# Tuning a nanobody against a DUF2470 domain-containing protein

A histidine, the second of an adjacent pair, sits on a helix of the target, a DUF2470 domain-containing protein from Actinomycetota (the sequence may be just one domain of it). Its ring can donate or accept hydrogen bonds, and the surrounding helices mix acidic, basic and hydrophobic side chains. All structures and binding effects here were computed, not measured.

Target sequence: MSNPFAPEVIEAITHHMNTDHIADTLVICQGAGGRPDAEDARMTGFDATGADFAVTAAGVESAVRIAWARPLSERAEVRPEIVRLYKSSVGE

Starting nanobody: QVQLQESGGGLVQPGGSLRLSCAASGFDFDLYTIGWFRQAPGKEREFVAASYVFGGRTNYADSVKGRFTISTDNAKNTVYLQMNSLNSGDTAVYYCAALPWDSSGPDSASSYEYWGQGTQVTVSS

Co-folded model of the target and the binder:
């Protein structure tokens, strides 16, 4: 199944998370990502069904995948989903 | 439909304090960075402070660090700017503005999509 998002969209959102939202990305991986042991995290991409992250714990990097609540096809849908993942991770 | 409305401006003595409010309607406040800018007569608008809605992080211009505090009340879709230790250099029209959280340049006025009408702050002896 092809990714519905253009590479430029994936790169823009991923870069934004990894520069302006580094701490938020870690929180998402610790909560929604099921890795409370994570010490560092970055977003590596996303597609219609979820987002991909790299997390570091005790000096070891591993992949984490977090599913969207439903399949997405447009950039406008990704922004609210990232906020939802964050809020669920902090208990809002 | 989208609206930002500043309030709380006024006349204050040097060393005094003032609290500005920015009420937002017509969009989901959680999806936007809210910035404060100011413009003194004959000058360009300058960045004052920004609040990232999710994450609670803030950024301040060097000229206001330690004196101004930005905060939010998400239930009321409102951003506040607490201004302490005011001096004559703080005299300006203060604007709030909104930028989608996934956009660059939260300290650049040209990046912001929505603007309030402004509230005057005057610091005079």
């Amino acid at each position: 199944m092809s990714n519905p998002f253009a590479p430029e969209v994936i790169e823009a959102i991923t870069h934004h998370m990894n520069t302006d939202h580094i701490a938020d990305t870690l929180v998402i991986c610790q909560g929604a990502g099921g890795r409370p042991d994570a010490e560092d995290a970055r977003m590596t991409g996303f597609d219609a069904t979820g987002a991909d992250f790299a997390v570091t714990a005790a000096g070891v990097e591993s992949a984490v995948r977090i599913a969207w609540a439903r399949p997405l096809s447009e950039r406008a849908e990704v922004r609210p989903e990232i906020v939802r993942l964050y809020k669920s991770s902090v208990g809002e | 439909q989208v609206q930002l409305q500043e309030s709380g401006g006024g006349l204050v003595q040097p060393g005094g304090s003032l609290r500005l409010s920015c009420a937002a309607s017509g969009f989901d406040f959680d999806l936007y960075t809210i910035g404060w800018f100011r413009q003194a007569p004959g000058k360009e608008r300058e960045f004052v402070a920004a609040s990232y809605v999710f994450g609670g992080r803030t950024n301040y211009a060097d000229s206001v660090k330690g004196r101004f505090t930005i905060s939010t009340d998400n239930a009321k879709n409102t951003v506040y700017l607490q201004m302490n230790s005011l001096n004559s250099g703080d005299t300006a029209v203060y604007y709030c503005a909104a930028l989608p959280w996934d956009s660059s340049g939260p300290d650049s006025a040209s990046s912001y999509e929505y603007w309030g009408q402004g509230t005057q702050v005057t610091v005079s002896s």

Numbering runs sequentially along each chain and follows no antibody scheme. Each mutant was built on the running best and compared with it. The starting nanobody had no reliably predicted binding position.

## 1. R57N/W101Y

This mutant replaced the nanobody's Arg57 in CDR2 with asparagine and Trp101 in CDR3 with tyrosine. Neither original residue had assignable contacts.

The pair was disfavored by the calculation, and its placement remained uncertain. A positive charge and some aromatic surface disappeared together, so their effects could not be separated.

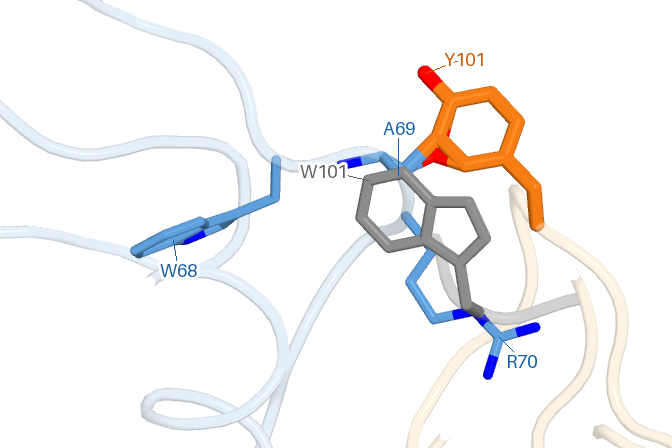
W101Y near target Trp68, Ala69 and Arg70, with the old binder laid onto the new pose; the old side chain is gray, the new one orange and the target's residues blue. In every panel, a dashed line is a polar contact in that particular model; the text counts only contacts that most of the models share.

## 2. D102P

Asp102 in CDR3, with no known partner on the target, became proline.

Predicted affinity was lower, and no dependable pose emerged. Proline removes both the charge and the backbone NH while restricting the loop, any of which might have mattered.

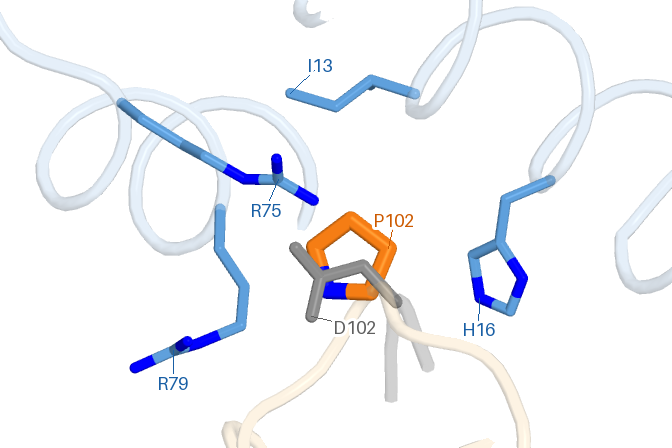
D102P with target Ile13, His16, Arg75 and Arg79.

## 3. D30T/W101Y

Asp30 in CDR1 became threonine, and Trp101 in CDR3 became tyrosine. What either had touched was unknown.

This mutant was inferior by the score and still could not be placed. It shared W101Y with the first mutant, which cast suspicion on that mutation without isolating it.

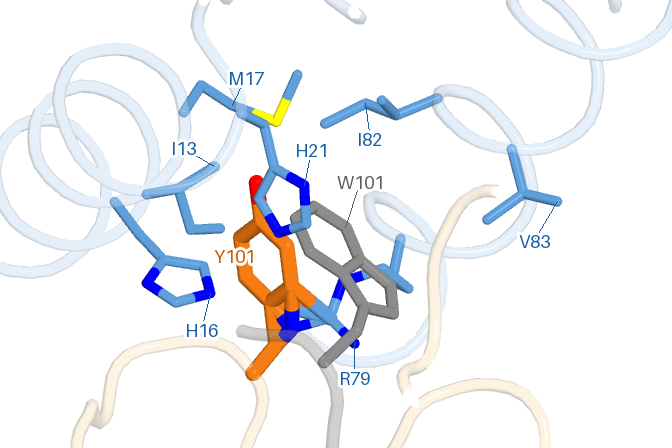
W101Y with target Ile13, His16, Met17, His21, Arg79, Ile82 and Val83.

## 4. F54R

Phe54 in CDR2, whose contacts were also undefined, was changed to arginine.

The result was expected to be a weaker binder. A flexible cation is a poor substitute for a flat hydrophobic ring, but no trustworthy complex was available to confirm that explanation.

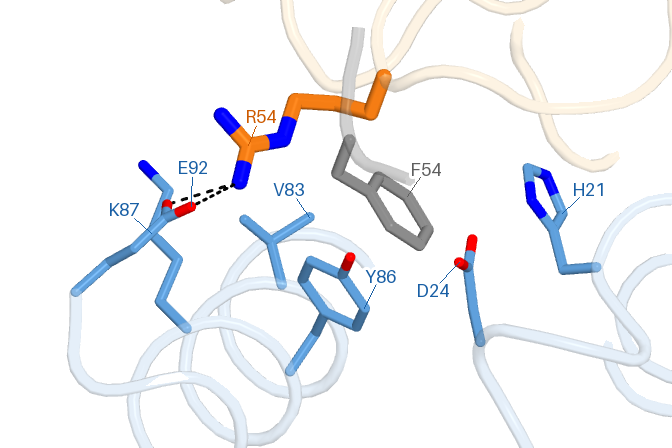
F54R with target His21, Asp24, Val83, Tyr86, Lys87 and Glu92.

## 5. S108V

Ser108, further along CDR3 and without an identified partner, became valine.

The mutation was predicted to be neutral, and the starting design stayed in place. The binding position was still unresolved, and the extra hydrophobic surface apparently found nothing useful to cover.

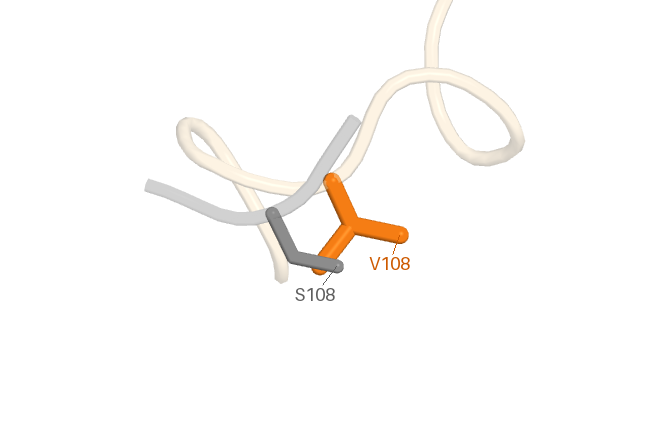
S108V, with no target residue close enough to be drawn.

## 6. Y52F/P100T

Tyr52 in CDR2 became phenylalanine, and Pro100 in CDR3 became threonine. Neither had established contacts.

The calculation disfavored the combination and again gave no firm placement. Losing the tyrosine hydroxyl or loosening the backbone at the proline could each have been responsible.

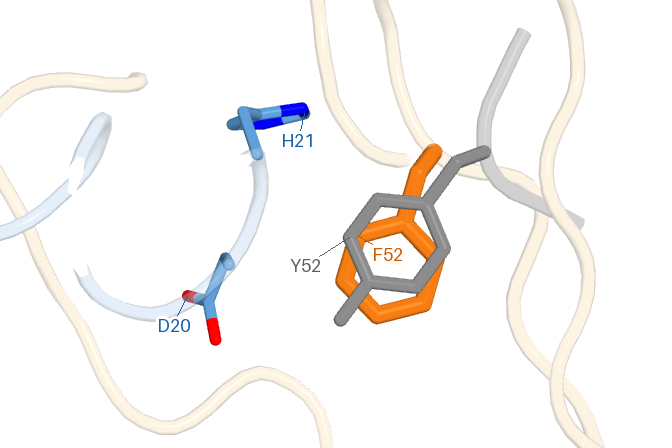
Y52F with target Asp20 and His21.

## 7. S103Y

Ser103 in CDR3, with no contacts that could be assigned, was replaced by tyrosine.

Predicted affinity was far higher, and this mutant became the running best. The nanobody now had a credible pose, with Tyr103 resting against target Arg75. An aromatic ring offers a broad face to an arginine side chain, which serine cannot do, and this may have helped to settle the loop on the target.

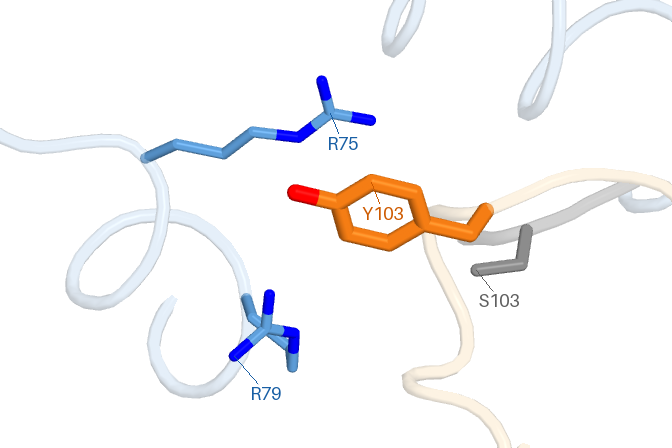
S103Y with target Arg75 and Arg79.

## 8. R57G

In the S103Y design, the nanobody's Arg57 lay against target Asp20 and hydrogen-bonded to its backbone. It was changed to glycine.

Predicted affinity was about the same, and arginine was retained. Gly57 made no persistent contact with the target, so the arginine's interactions seemed to be worth little in this background. A long, flexible side chain may pay nearly as much to become ordered as it gains from the contact.

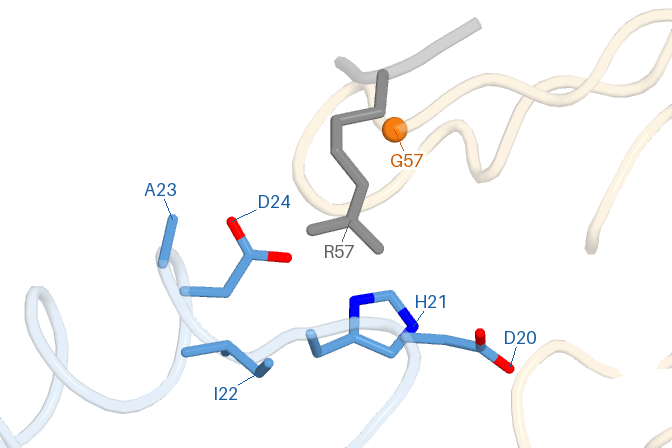
R57G with target Asp20, His21, Ile22, Ala23 and Asp24.

## 9. Y103W

The nanobody's Tyr103, which leaned on target Arg75, was enlarged to tryptophan.

The mutation was predicted to be deleterious. Trp103 only grazed target His16, Arg75 and Arg79. Since tyrosine had outperformed both serine and tryptophan, the position probably rewarded a ring that fitted against Arg75 more than it rewarded bulk.

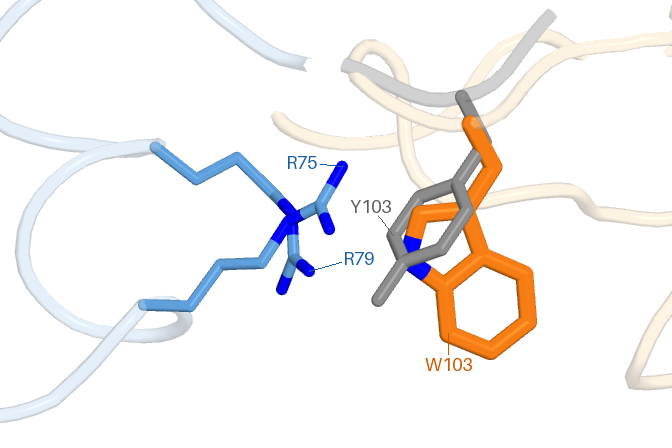
Y103W with target Arg75 and Arg79.

## 10. S104D

Ser104 in CDR3 made only glancing contact with target His16. It became aspartate.

This mutant was superior by the score and took over as the running best, now carrying S103Y/S104D. Asp104 hydrogen-bonded to His16 through both its side chain and its backbone. A carboxylate reaches further than a serine hydroxyl and is a good acceptor for a histidine NH, which likely accounted for the gain.

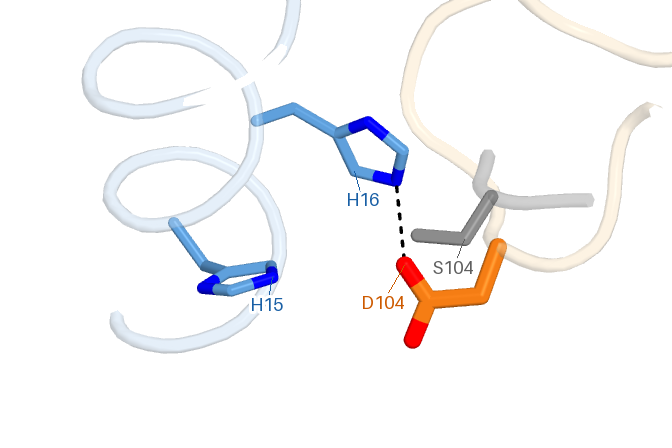
S104D with target His15 and His16.

## 11. Y52L

The nanobody's Tyr52 hydrogen-bonded to target Asp20 and was in close contact with both Asp20 and His21. Leucine was put in its place.

The mutant was expected to be a much weaker binder. Leu52 kept only the contact with His21, and the nanobody's Arg57 also lost a salt bridge that it had been making to Asp20. Leucine has no donor for a carboxylate, so the loss of polar contacts around Asp20 was a plausible cause. The earlier mutant containing Y52F had lacked the same hydroxyl.

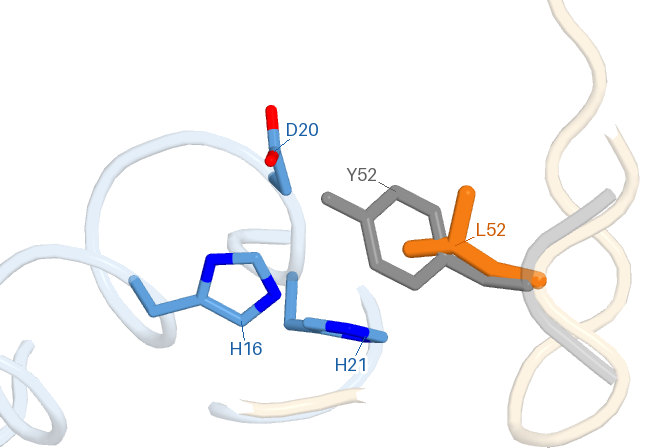
Y52L with target His16, Asp20 and His21.

## 12. F54N/W101Y

The nanobody's Phe54 became asparagine, and its Trp101 became tyrosine. Phe54 had covered target Met17, His21, Asp24, Ile82, Val83 and Tyr86. Trp101 had nestled against Met17, His21, Arg79 and Ile82, with a hydrogen bond to the backbone of Arg79.

Predicted affinity was much lower, and the complex lost its defined arrangement. These aromatic residues had shared a largely hydrophobic patch across the target's helices, which smaller, more polar replacements probably could not fill. The blame could not be divided between them.

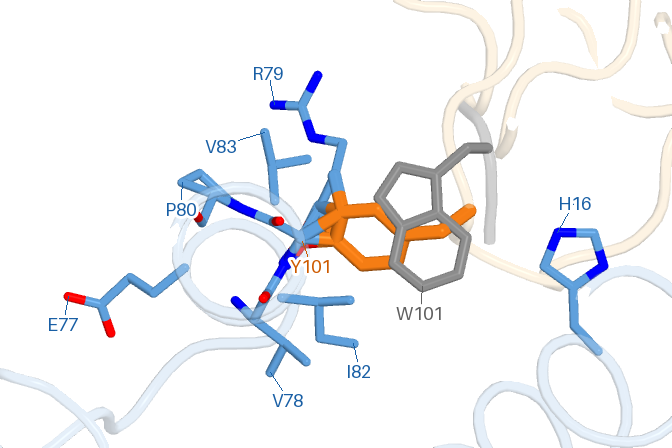
W101Y with target His16, Glu77, Val78, Arg79, Pro80, Ile82 and Val83.

## 13. D104T

The nanobody's Asp104, hydrogen-bonded to target His16 through side chain and backbone, was changed to threonine.

The calculation strongly disfavored this mutation. Thr104 merely brushed His16, and the nanobody's Asp102 lost its own backbone hydrogen bond to that histidine. Tyr52 and the backbone of Trp101 picked up contacts with His16, evidently without compensating. Threonine, like serine, is short and neutral, which supported the idea that the carboxylate was what suited this position.

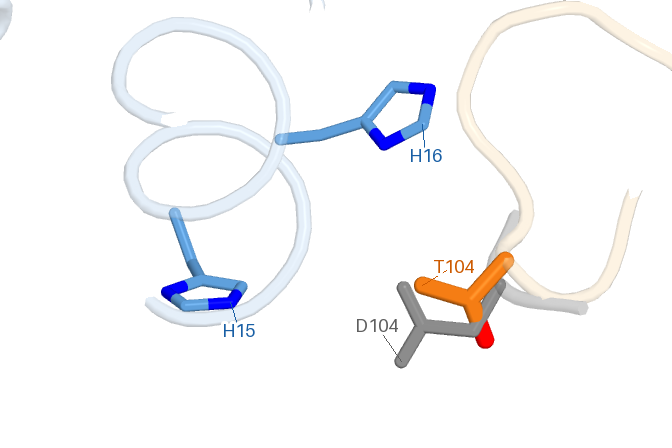
D104T with target His15 and His16.

## 14. P100M

Pro100 in CDR3 sat against target Arg79. It was replaced by methionine.

This mutant was far inferior by the score, and its position on the target became uncertain. Methionine is hydrophobic but leaves the backbone much freer. The proline may therefore have been shaping the loop for residues 101 to 104 as well as touching Arg79.

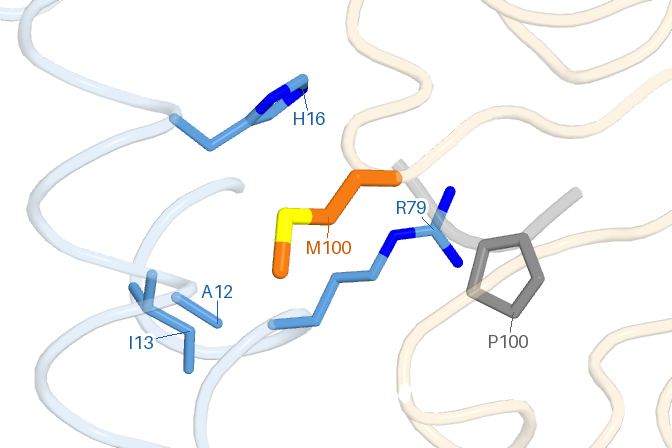
P100M with target Ala12, Ile13, His16 and Arg79.

## 15. P100I

The same nanobody proline, in contact with target Arg79, was next changed to isoleucine.

The mutation was predicted to be strongly deleterious, and the pose again became unreliable. Even a branched side chain that limits backbone motion did not substitute. Together with the methionine mutant and the pair containing P100T, this suggested a need for proline's ring or compact shape.

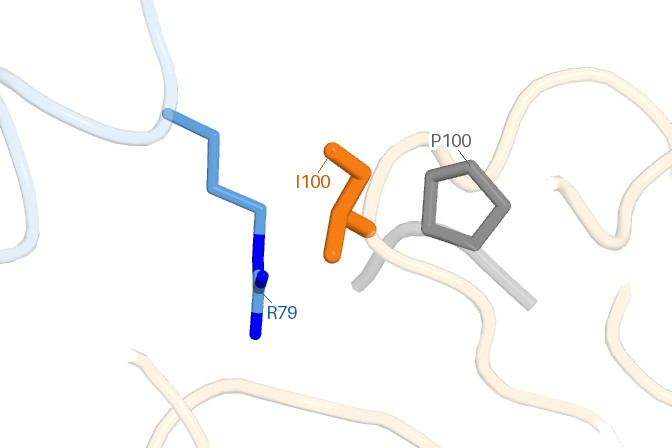
P100I with target Arg79.

## 16. L31T/G55T

Leu31 in CDR1 and Gly55 in CDR2 both became threonine. Leu31 had contacted target Arg79, Pro80 and Val83, while Gly55 had only skimmed Asp24 and Tyr86.

The mutant was expected to be a stronger binder and became the running best, with both threonines added to S103Y/S104D. Thr31 stayed against Arg79 and Pro80 but gave up Val83, and Thr55 settled against Tyr86.

Other CDR2 contacts shifted too. Arg57 gained hydrogen bonds to target His21 and the Asp20 backbone, plus a salt bridge to Asp24. Tyr52 no longer lay against Asp20, though it kept the hydrogen bond, and Phe54 lost contact with Met17 and Asp24. The benefit may have come from this reseating of the loop, but neither mutation was tested alone.

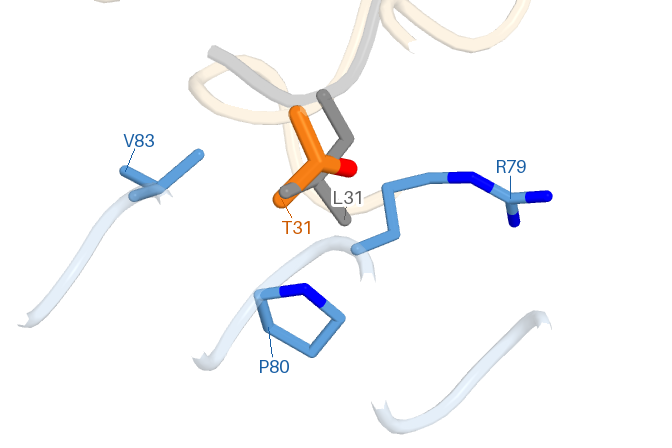
L31T with target Arg79, Pro80 and Val83.

## 17. D30Y/Y52D

The nanobody's Asp30, which lay against target Lys87 and formed a salt bridge with it, became tyrosine. Its Tyr52, hydrogen-bonded to target Asp20 and touching His21, became aspartate.

Predicted affinity fell sharply, and no convincing pose remained. One mutation removed a complementary charge, while the other put an acid where a donor had faced the acidic Asp20. Either could have disrupted the interface.

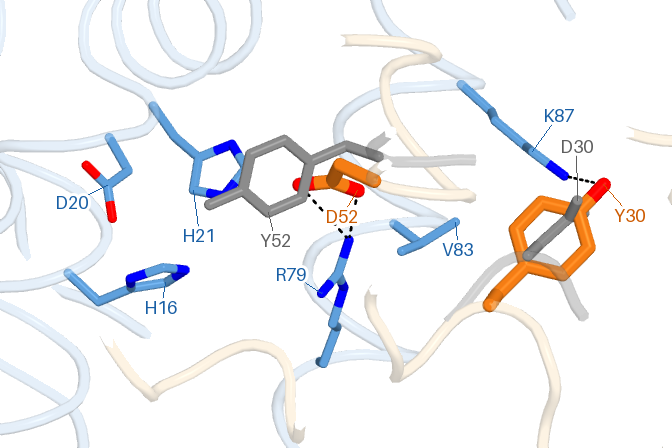
D30Y/Y52D with target His16, Asp20, His21, Arg79, Val83 and Lys87.

## 18. T31R/R57T

The nanobody's Thr31, next to target Arg79 and Pro80, became arginine. Its Arg57 became threonine, having bonded to target His21, Asp24 and the backbone of Asp20.

The pair was heavily disfavored by the calculation and could not be placed with any certainty. Arg31 would have brought a bulky positive charge close to Arg79, and Thr57 could not have made the salt bridge to Asp24. R57G had been neutral, but in an earlier background, so it did not reveal which mutation mattered here.

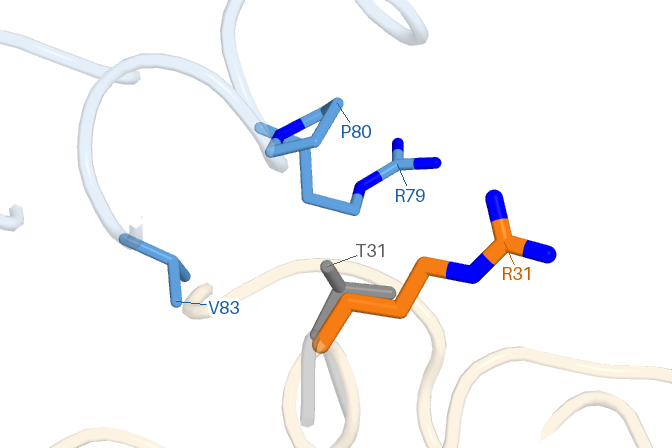
T31R with target Arg79, Pro80 and Val83, the mutant being laid onto the earlier design's pose.

## What the predictions favor on this target

The best design overall was L31T/G55T/S103Y/S104D. Its predicted affinity was far higher than that of the start, and its interface was modelled with confidence.

Final nanobody: QVQLQESGGGLVQPGGSLRLSCAASGFDFDTYTIGWFRQAPGKEREFVAASYVFTGRTNYADSVKGRFTISTDNAKNTVYLQMNSLNSGDTAVYYCAALPWDYDGPDSASSYEYWGQGTQVTVSS

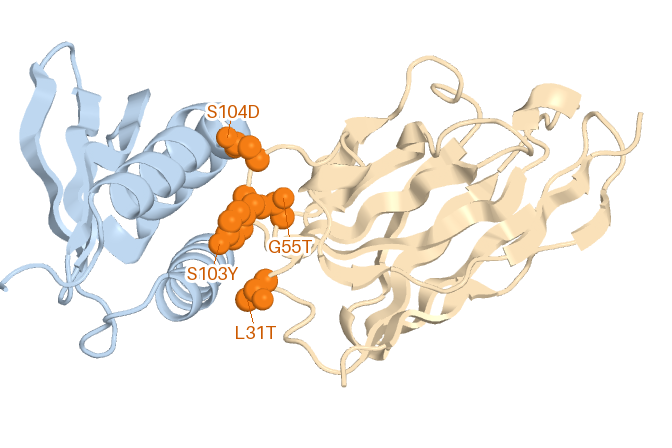
The whole final complex, with the target pale blue, the binder pale orange and the side chains that differ from the start as orange spheres.

The predictions favored aromatic side chains at the center of the interface. The nanobody's Trp101 contacted target His16, Met17, His21, Arg79, Ile82 and Val83, with hydrogen bonds to His16 and the Arg79 backbone. Phe54 covered target His21, Val83 and Tyr86. Every mutant that replaced either was disfavored, although Trp101 was never changed alone.

The clearest single-position preferences were in CDR3: proline at 100 beside target Arg79, tyrosine at 103 against Arg75, and aspartate at 104 for His16. Asp104 was favored despite ending up near the like charge of target Asp20.

Polar partners completed the modelled interface. The nanobody's Tyr52 hydrogen-bonded to target Asp20, while Asp102 paired with Arg75 and Arg79, and Asp30 with Lys87. Arg57 paired with target Asp24, though its importance was unsettled. Threonines at 31 and 55 were favored as a pair, lying against target Arg79 and Pro80 and against Tyr86, respectively.

The calculations argued against replacing Pro100, enlarging Tyr103 to tryptophan, putting proline at 102, using a short neutral residue at 104, or exchanging the rings at 52 and 54 for nonaromatic side chains. An acid facing target Asp20 from position 52, or an arginine facing Arg79 from position 31, also looked unpromising, on evidence from paired mutations only.